Scientist: How does a small helical protein grip exposed beta strands, where greasy side chains need covering and backbone groups need hydrogen-bond partners? That is the problem this site on a bacterial putative heavy-metal chelation domain-containing protein poses for a 63-residue minibinder.

The target is: MDFKTEFSTLWQSRERFKKIAQSHDLLDTAVIILVKTLSPEEAIGKPGRRDFPIVVGKERVIEAEFQGAKAHAFTDTPKEFIGKLREAIALSLLTNGGRAIFIAAMNAVLKHLHIIRSTLHCRDNEPEQCAKEISAHIKDKYGAQKVGLIGLNPAILESLCDTFGADNVKVNDLNRQNIGSVKYGVKVWDGNIMAEQLAENSDLILLTGTTFVNGTFDRIWKAIQFYQKQYLIYGVTSAGICELMGLNRICPYGRV

The starting binder is: MPRSEFSESMKDALRAYLAHHPGIRRALARGDDAEVESYFRESDVLSAELLDYLFAHRDEILA

Structure prediction before any mutation:
């Protein structure tokens, strides 16, 4: 077995990004990444009250800034960075921290170059509005009846269940505190072992862009392709990689 | 002396970093270089080269 016979989608995006950065003479320009704090409402919307604690604090936002352009990435492994862009590009993509820094830096640079636009996470009550628009988009544009959600987002899960019925929604997550629980009538599957089963049992796969950060995207992508399923990647984290790789993304309330 | 785009971009990045970490900024401003170095060793954020750059340009960065 060849140790490096396949290159991940993220690795391929980095090769394309290096060429773009080099062609604009940006490799020696500074980039900074800082950890931002999210309120419970910003992280999960308003699932009733601030006493929905299992989801709060599990993901953080990192904010990259490059030449005045700002962009976000969500990660469970937030790290700060300051250095040259070439150094951010050179980070190992074998760790969640390295992937998060690279993704955030790429988003900020592509924003600076006007290749992408909406790179900042949504505000207060926008996650609930975003969830409704995503659910409506899936129903109206894709004709899907069964939806698989990869990455537990309470607002999105609730909206999918309202739109399609809980029996027609599957969800998985990597957080052990969520796995096995029942949310909005749906049992949360273990995303470490059940990605293929979720894809097989769905018409469309709605997945978080943080799958690029945690390194799970390519396994999910192979399942989507194997079963020939439709998909959408949501959120601001994947803005750059989806643009460079031609992947379908939805982010109705991403800010400029 | 003219400034390169790299030099200005690094000063701006360090300004943003210090604004986000006001305790470090205060230590730098009062000349407590040992405290600044201690913060950076614990955080792993800055290389030794970048720390040397910060000290060499402190007046411009703090201005």
């Amino acid at each position: 077995m060849d140790f490096k016979t396949e290159f991940s989608t993220l690795w391929q995006s980095r090769e394309r990004f290096k060429k773009i950065a080099q062609s604009h003479d940006l490799l020696d320009t500074a980039v900074i990444i800082l950890v931002k704090t999210l309120s419970p409402e910003e992280a999960i919307g308003k699932p009733g009250r601030r006493d929905f604690p299992i989801v709060v604090g599990k993901e953080r936002v990192i904010e990259a800034e490059f030449q005045g352009a700002k962009a976000h990435a969500f990660t469970d492994t937030p790290k700060e960075f300051i250095g040259k862009l070439r150094e951010a590009i050179a980070l190992s993509l074998l760790t969640n921290g390295g992937r998060a820094i690279f993704i955030a830096a790429m988003n900020a640079v592509l924003k600076h170059l006007h290749i992408i636009r909406s790179t900042l996470h949504c505000r207060d009550n926008e996650p609930e509005q975003c969830a409704k628009e995503i659910s409506a988009h899936i129903k109206d544009k894709y004709g899907a009846q069964k939806v698989g959600l990869i990455g537990l987002n309470p607002a999105i899960l609730e909206s999918l269940c309202d739109t399609f019925g809980a029996d027609n929604v599957k969800v998985n997550d990597l957080n052990r505190q969520n796995i096995g629980s029942v949310k909005y009538g749906v049992k949360v599957w273990d995303g470490n072992i059940m990605a293929e089963q979720l894809a097989e049992n769905s018409d469309l796969i709605l997945l978080t862009g943080t799958t690029f950060v945690n390194g799970t995207f390519d396994r999910i992508w192979k399942a989507i392709q194997f079963y020939q399923k439709q998909y959408l990647i949501y959120g601001v984290t994947s803005a750059g990689i989806c643009e460079l790789m031609g992947l379908n993304r939805i982010c109705p309330y991403g800010r400029v | 002396m003219p400034r390169s785009e790299f030099s200005e971009s690094m000063k701006d990045a360090l300004r943003a970093y210090l604004a986000h970490h006001p305790g470090i900024r205060r230590a730098l401003a009062r000349g407590d270089d040992a405290e600044v170095e201690s913060y950076f060793r614990e955080s792993d954020v800055l290389s030794a080269e970048l720390l040397d750059y910060l000290f060499a340009h402190r007046d411009e960065i703090l201005a």

Colleague: Initially, the binder's first helix lies across target A30, I32, L34 and I82, and its H20 and H21 hydrogen-bond to target E80. All structures and binding effects here are computed, not measured.

Scientist: Take M10L, A13I and H21N. Binder M10 rests on target A30 and G83, A13 on target I32 and I82, and H21 bonds to target E80. What happens?

Colleague: A large predicted loss, with no reliable placement of the binder. Isoleucine may crowd the space alanine occupies, but no contacts are available to assign blame.

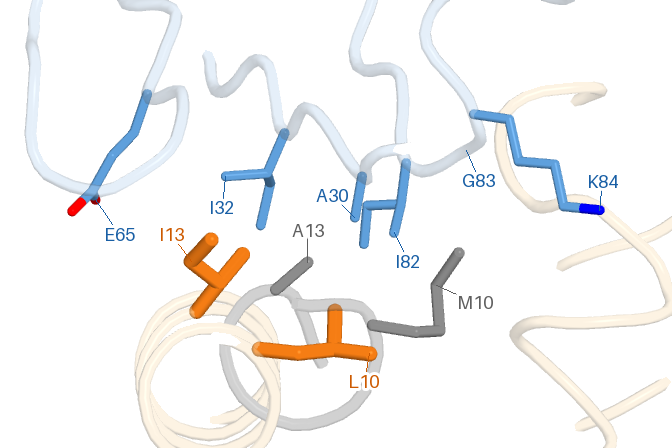
A13I and M10L near target A30, I32, I82 and G83, with old side chains gray, new ones orange and target residues blue. In every panel, a dashed line is a polar contact in that particular model; the description keeps to bonds found in a majority of the models.

Scientist: What about S9D, Y17M and V45I? S9 hydrogen-bonds to the target's A30 backbone, Y17 grazes target I32, L34, E80 and I82, and V45 grazes target E80 and I82.

Colleague: This mutant ranks lower. D9 keeps the bond and adds one to target Q67, while I45 meets target E80, F81 and the I82 backbone. M17 only skims target I32 and L34, and binder F6 leaves target D28. These contacts don't clearly explain the decline.

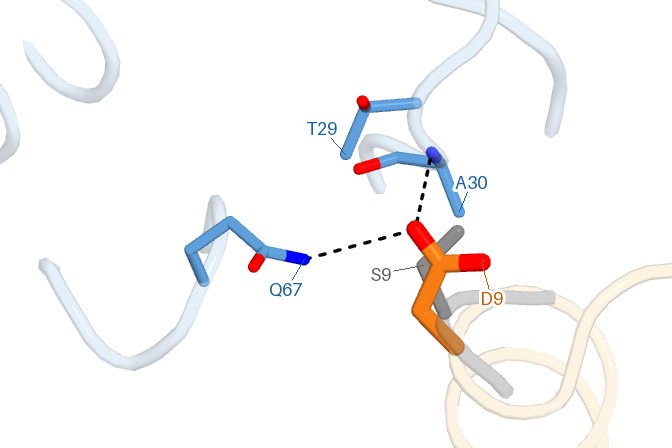
S9D beside target T29, A30 and Q67.

Scientist: And L14M, A16L and H21F? L14 sits against target I82, A16 brushes target I32 and L34, and H21 has its bond to target E80.

Colleague: It is predicted to bind more weakly. M14 stays on target I82, L16 reaches target I32 and E65, and F21 lies against target E80. Neither binder position 20 nor 21 now bonds to E80, and covering a carboxylate while removing its partners may outweigh the added packing.

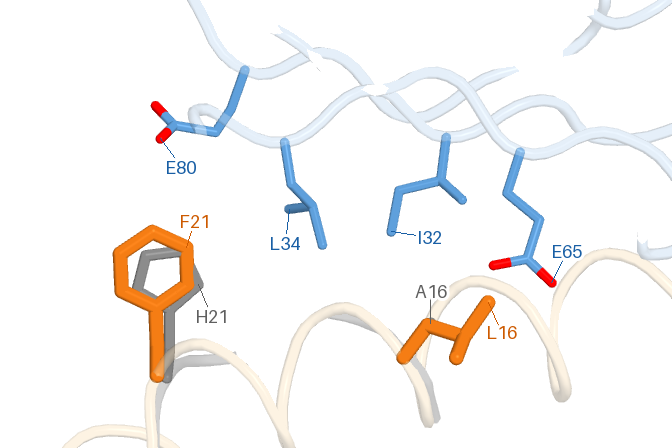
A16L and H21F with target I32, L34, E65 and E80.

Scientist: How do S7D and Y17F fare? S7 has no lasting target contact, and Y17 has only its light ones.

Colleague: The modelled interface improves, and this becomes the working design. F17 settles onto target I32, L34 and I82, while D7 just brushes target D28. Binder F6 loses target D28, and H20 its bond to target E80. Dropping the hydroxyl plausibly lets the ring fit the hydrophobic patch, though D7 may contribute.

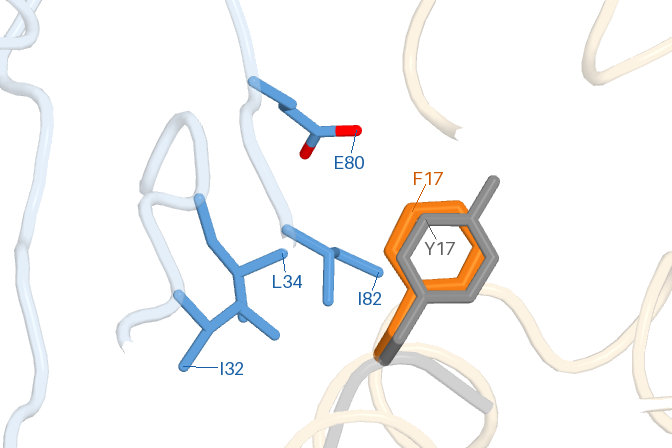
Y17F among target I32, L34, E80 and I82.

Scientist: Consider E5P with S9A. E5 makes a backbone hydrogen bond to target K84, and S9 bonds to target A30.

Colleague: The ranking hardly moves, so neither is kept. Those bonds fade to glancing contacts, while binder F17, H21 and V45 close onto target E80, perhaps compensating.

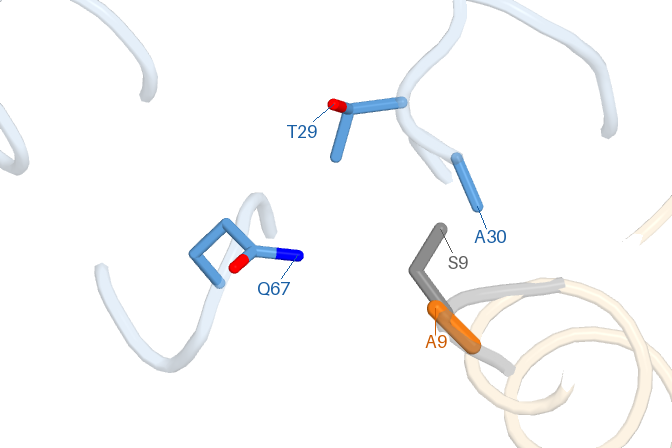
S9A beside target T29, A30 and Q67.

Scientist: What does L46M do? L46 leans on target I82 from a loop.

Colleague: It gives a predicted gain and is carried forward. M46 still covers I82. Binder M10 gains target K84, V45 gains target E80 and H20 bonds to E80 again, although A13 leaves target I32. Flexible, unbranched methionine may let its neighbours seat better.

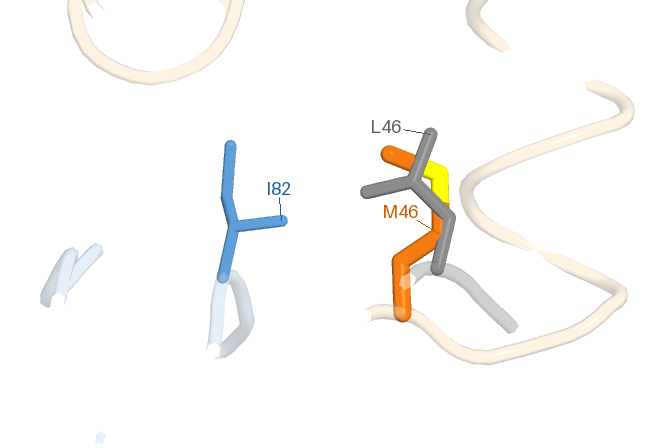
L46M against target I82.

Scientist: And E5P alone, at the backbone bond to target K84?

Colleague: Predicted binding is essentially unchanged, and the working design stands. P5 keeps the bond, and binder V45 picks up target F81. The glutamate side chain seems dispensable.

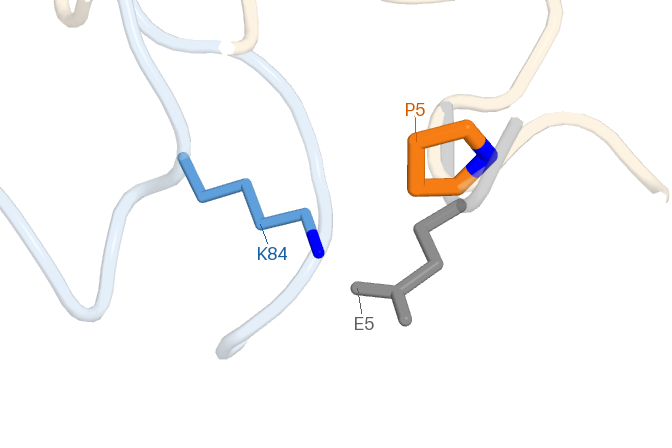
E5P next to target K84.

Scientist: Suppose E5P comes with S43V and V45G. E5 bonds to target K84, S43 has no regular partner, and V45 touches target E80 and pairs backbones with target I82.

Colleague: That is a better predicted binder, and all three mutations join the working design. P5 retains its bond, V43 covers target F81, and G45 makes only faint contacts. Binder D44 gains backbone pairing with target E80, and F17 gains packing against target L34 and E80, though some first-helix contacts go, including H20's bond to E80. Glycine may let the loop align with the target strand while valine anchors it, but their effects aren't separated.

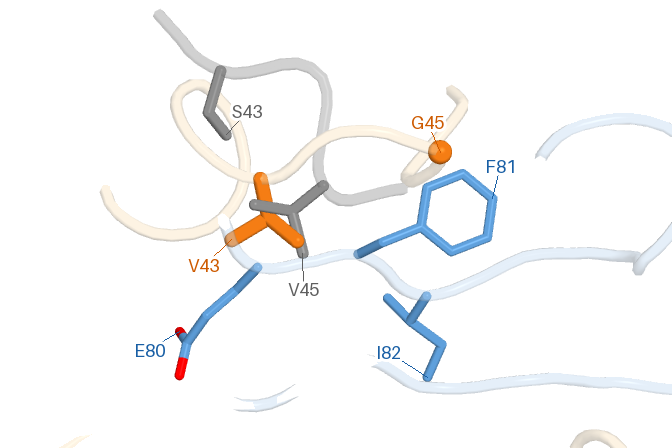
V45G and S43V with target E80, F81 and I82, the old binder superimposed on the new pose.

Scientist: Binder Y39 now hydrogen-bonds to target E80. What comes of Y39L?

Colleague: It ranks about level and isn't adopted. L39 has no persistent target contact, so the bond appears expendable, perhaps because binder H21 also serves E80.

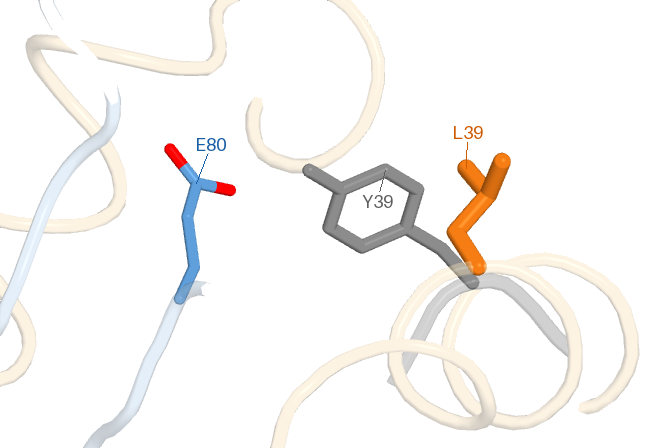
Y39L near target E80.

Scientist: What about D44Q? D44 pairs backbones with target E80 and I82 and lies against target F81 and I101.

Colleague: There is no appreciable predicted change, so aspartate stays. Q44 makes the same contacts, as one might expect when the hydrogen bonds come from the main chain.

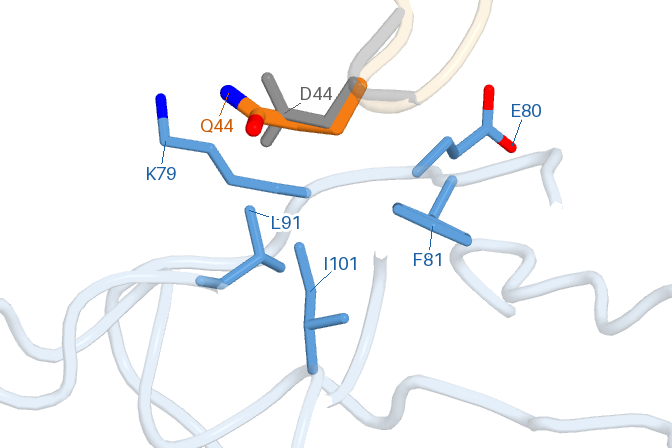
D44Q with target E80, F81 and I101.

Scientist: Then F17Y with G45A? F17 covers target I32, L34, E80 and I82, while G45 skims target F81, I82, G83 and E87.

Colleague: The modelled interface deteriorates sharply. Y17 keeps all those partners except E80, and A45 skims F81 and I82. Binder V43 loses target F81, and D44's backbone pairing disappears. The added methyl may distort the loop, or the hydroxyl may shift the helix.

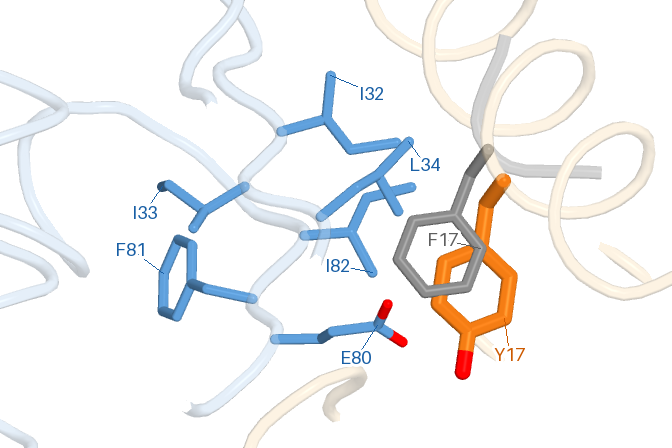
F17Y among target I32, L34, E80 and I82.

Scientist: How about D7Y, M10R and D44K? D7 brushes target D28 and T29, M10 covers target A30, I82 and G83, and D44 pairs with the target strand.

Colleague: This ranks far lower, and no dependable binding pose emerges. Forcing arginine's charge onto a nonpolar patch is a plausible cause, but the other mutations can't be excluded.

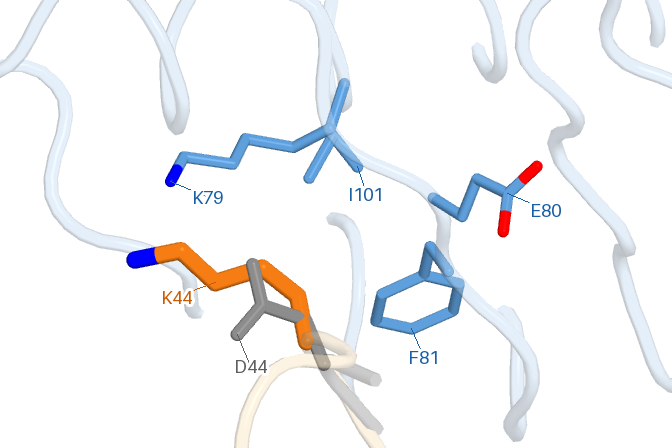
D44K with target K79, E80, F81 and I101.

Scientist: Take L14V and M46V. Both old side chains touch target I82, and M46 also pairs with its backbone.

Colleague: The result is a poorer predicted binder. V14 still contacts I82, but V46 scarcely reaches it and loses the backbone bond. Short, beta-branched valine probably covers this spot less well, although either mutation could be responsible.

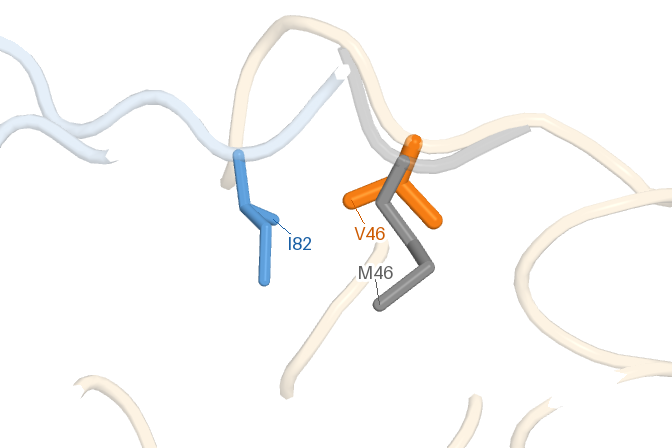
M46V against target I82.

Scientist: Binder L50 also rests on target I82, from the fourth helix. What does L50W do?

Colleague: It brings a predicted loss. W50 spreads over target A30, I82 and G83, but binder M10 loses A30, and P5 and F6 lose target K84. The bulky ring seems to displace the binder's own N-terminal segment.

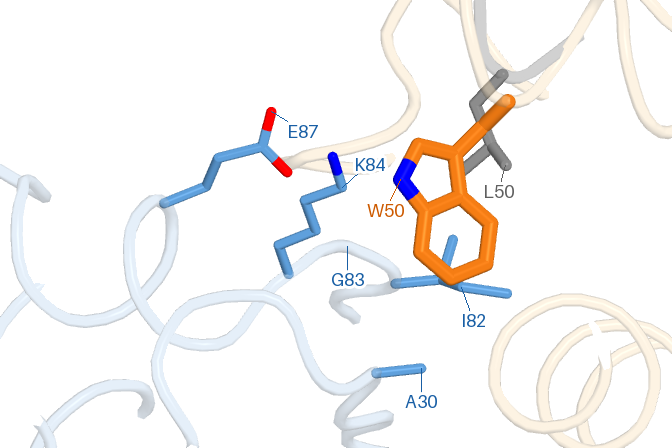
L50W with target A30, I82, G83 and K84.

Scientist: And D44E, where aspartate pairs with the target strand and touches target F81 and I101?

Colleague: Effectively a tie, leaving the working design as it is. E44 preserves those contacts and adds target K79. Together with glutamine, this suggests the backbone matters more here than exact side-chain length or a negative charge.

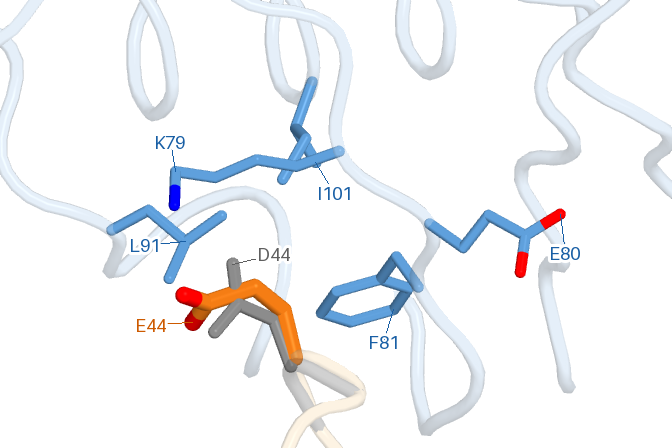
D44E with target K79, E80, F81 and I101.

Scientist: What follows from D7K and V43L? D7 lightly touches target D28 and T29, and V43 sits on target F81.

Colleague: Weaker binding is predicted. K7 meets target D28, but L43 lies on target E80 instead of F81. Binder D44 loses its backbone pairing, and M46 its packing with target I82. Leucine may pull the loop out of register, though its effect isn't isolated.

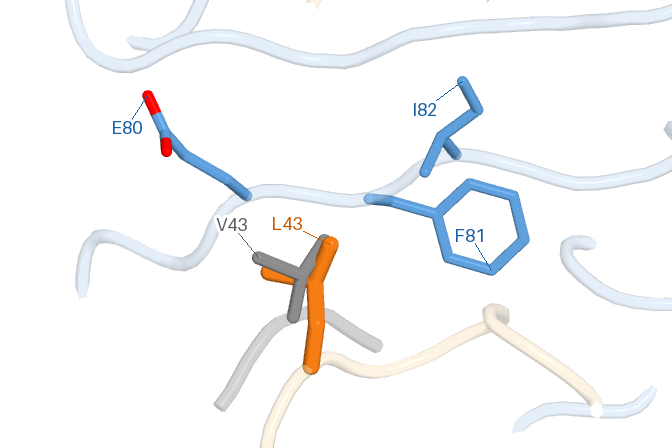
V43L beside target E80, F81 and I82.

Scientist: What about L14Q alone, where leucine contacts target I82?

Colleague: The predicted loss is large. Q14 still touches I82 and binder S9 gains packing with target A30, but M10 leaves I82, and the bonds from P5 to target K84 and D44 to target E80 vanish. Burying a polar amide probably unsettles the hydrophobic cluster.

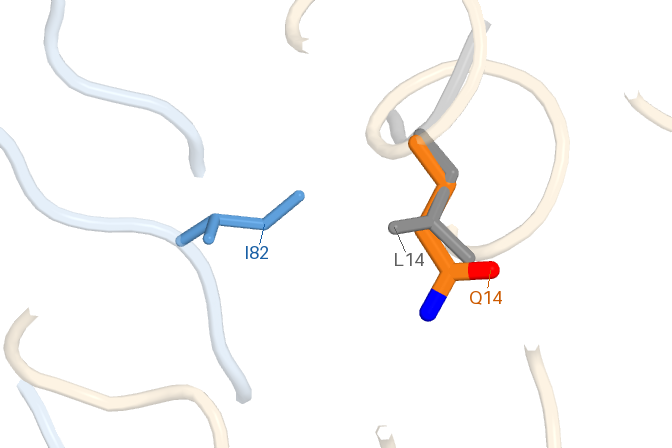
L14Q against target I82.

Scientist: And D7S, G45E and D59R? D7 grazes target D28 and T29, G45 grazes target F81, I82, G83 and E87, and D59 has no stable target contact.

Colleague: This mutant is predicted to bind much more weakly. Neither S7 nor R59 engages the target, while E45 lies on target F81 and L91. Binder P5 loses its bond to target K84, and F17's packing and D44's bond with target E80 go too. As with alanine, a side chain at 45 may disturb the loop, but both cases involve other mutations.

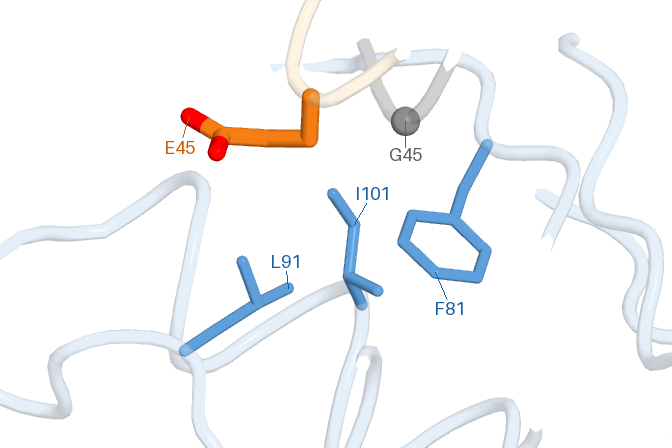
G45E with target F81, L91 and I101, the old binder superimposed on the new pose.

Scientist: Which design comes out best overall?

Colleague: The one carrying E5P, S7D, Y17F, S43V, V45G and L46M. It ranks far higher than the start, and its interface is predicted with confidence.

Its sequence is: MPRSPFDESMKDALRAFLAHHPGIRRALARGDDAEVESYFREVDGMSAELLDYLFAHRDEILA

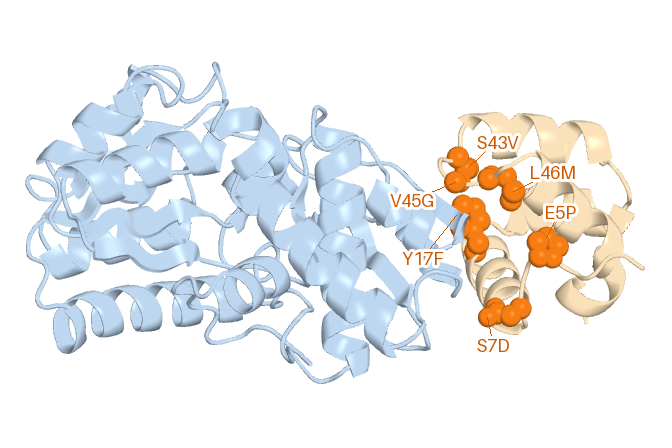
The whole final complex, with the target pale blue, the binder pale orange and side chains that differ from the start as orange spheres.

Scientist: So what does this target want from a binder?

Colleague: The predictions favor a hydrophobic collar around target I82, built from binder M10, L14, F17, M46 and L50, with phenylalanine also covering target I32 and L34. They also favor a loop whose backbone, at binder 44 and 46, pairs with the target strand at E80 and I82. That loop does best with valine at 43 against target F81 and glycine at 45, while position 44 accepts aspartate, glutamate or glutamine. At the rim, binder S9 and H20 bond to the target backbone and H21 to target E80, though the side chains at 5, 9 and 39 show some freedom.

The predictions argue against a polar residue at 14 and a bulky ring at 50. Less certainly, because the mutations come in groups, they disfavor charge at 10, tyrosine at 17, replacing H21, leucine at 43, a side chain at 45 and valines at 14 and 46. Extra contacts are not expected to help when they cost the strand pairing or displace existing packing.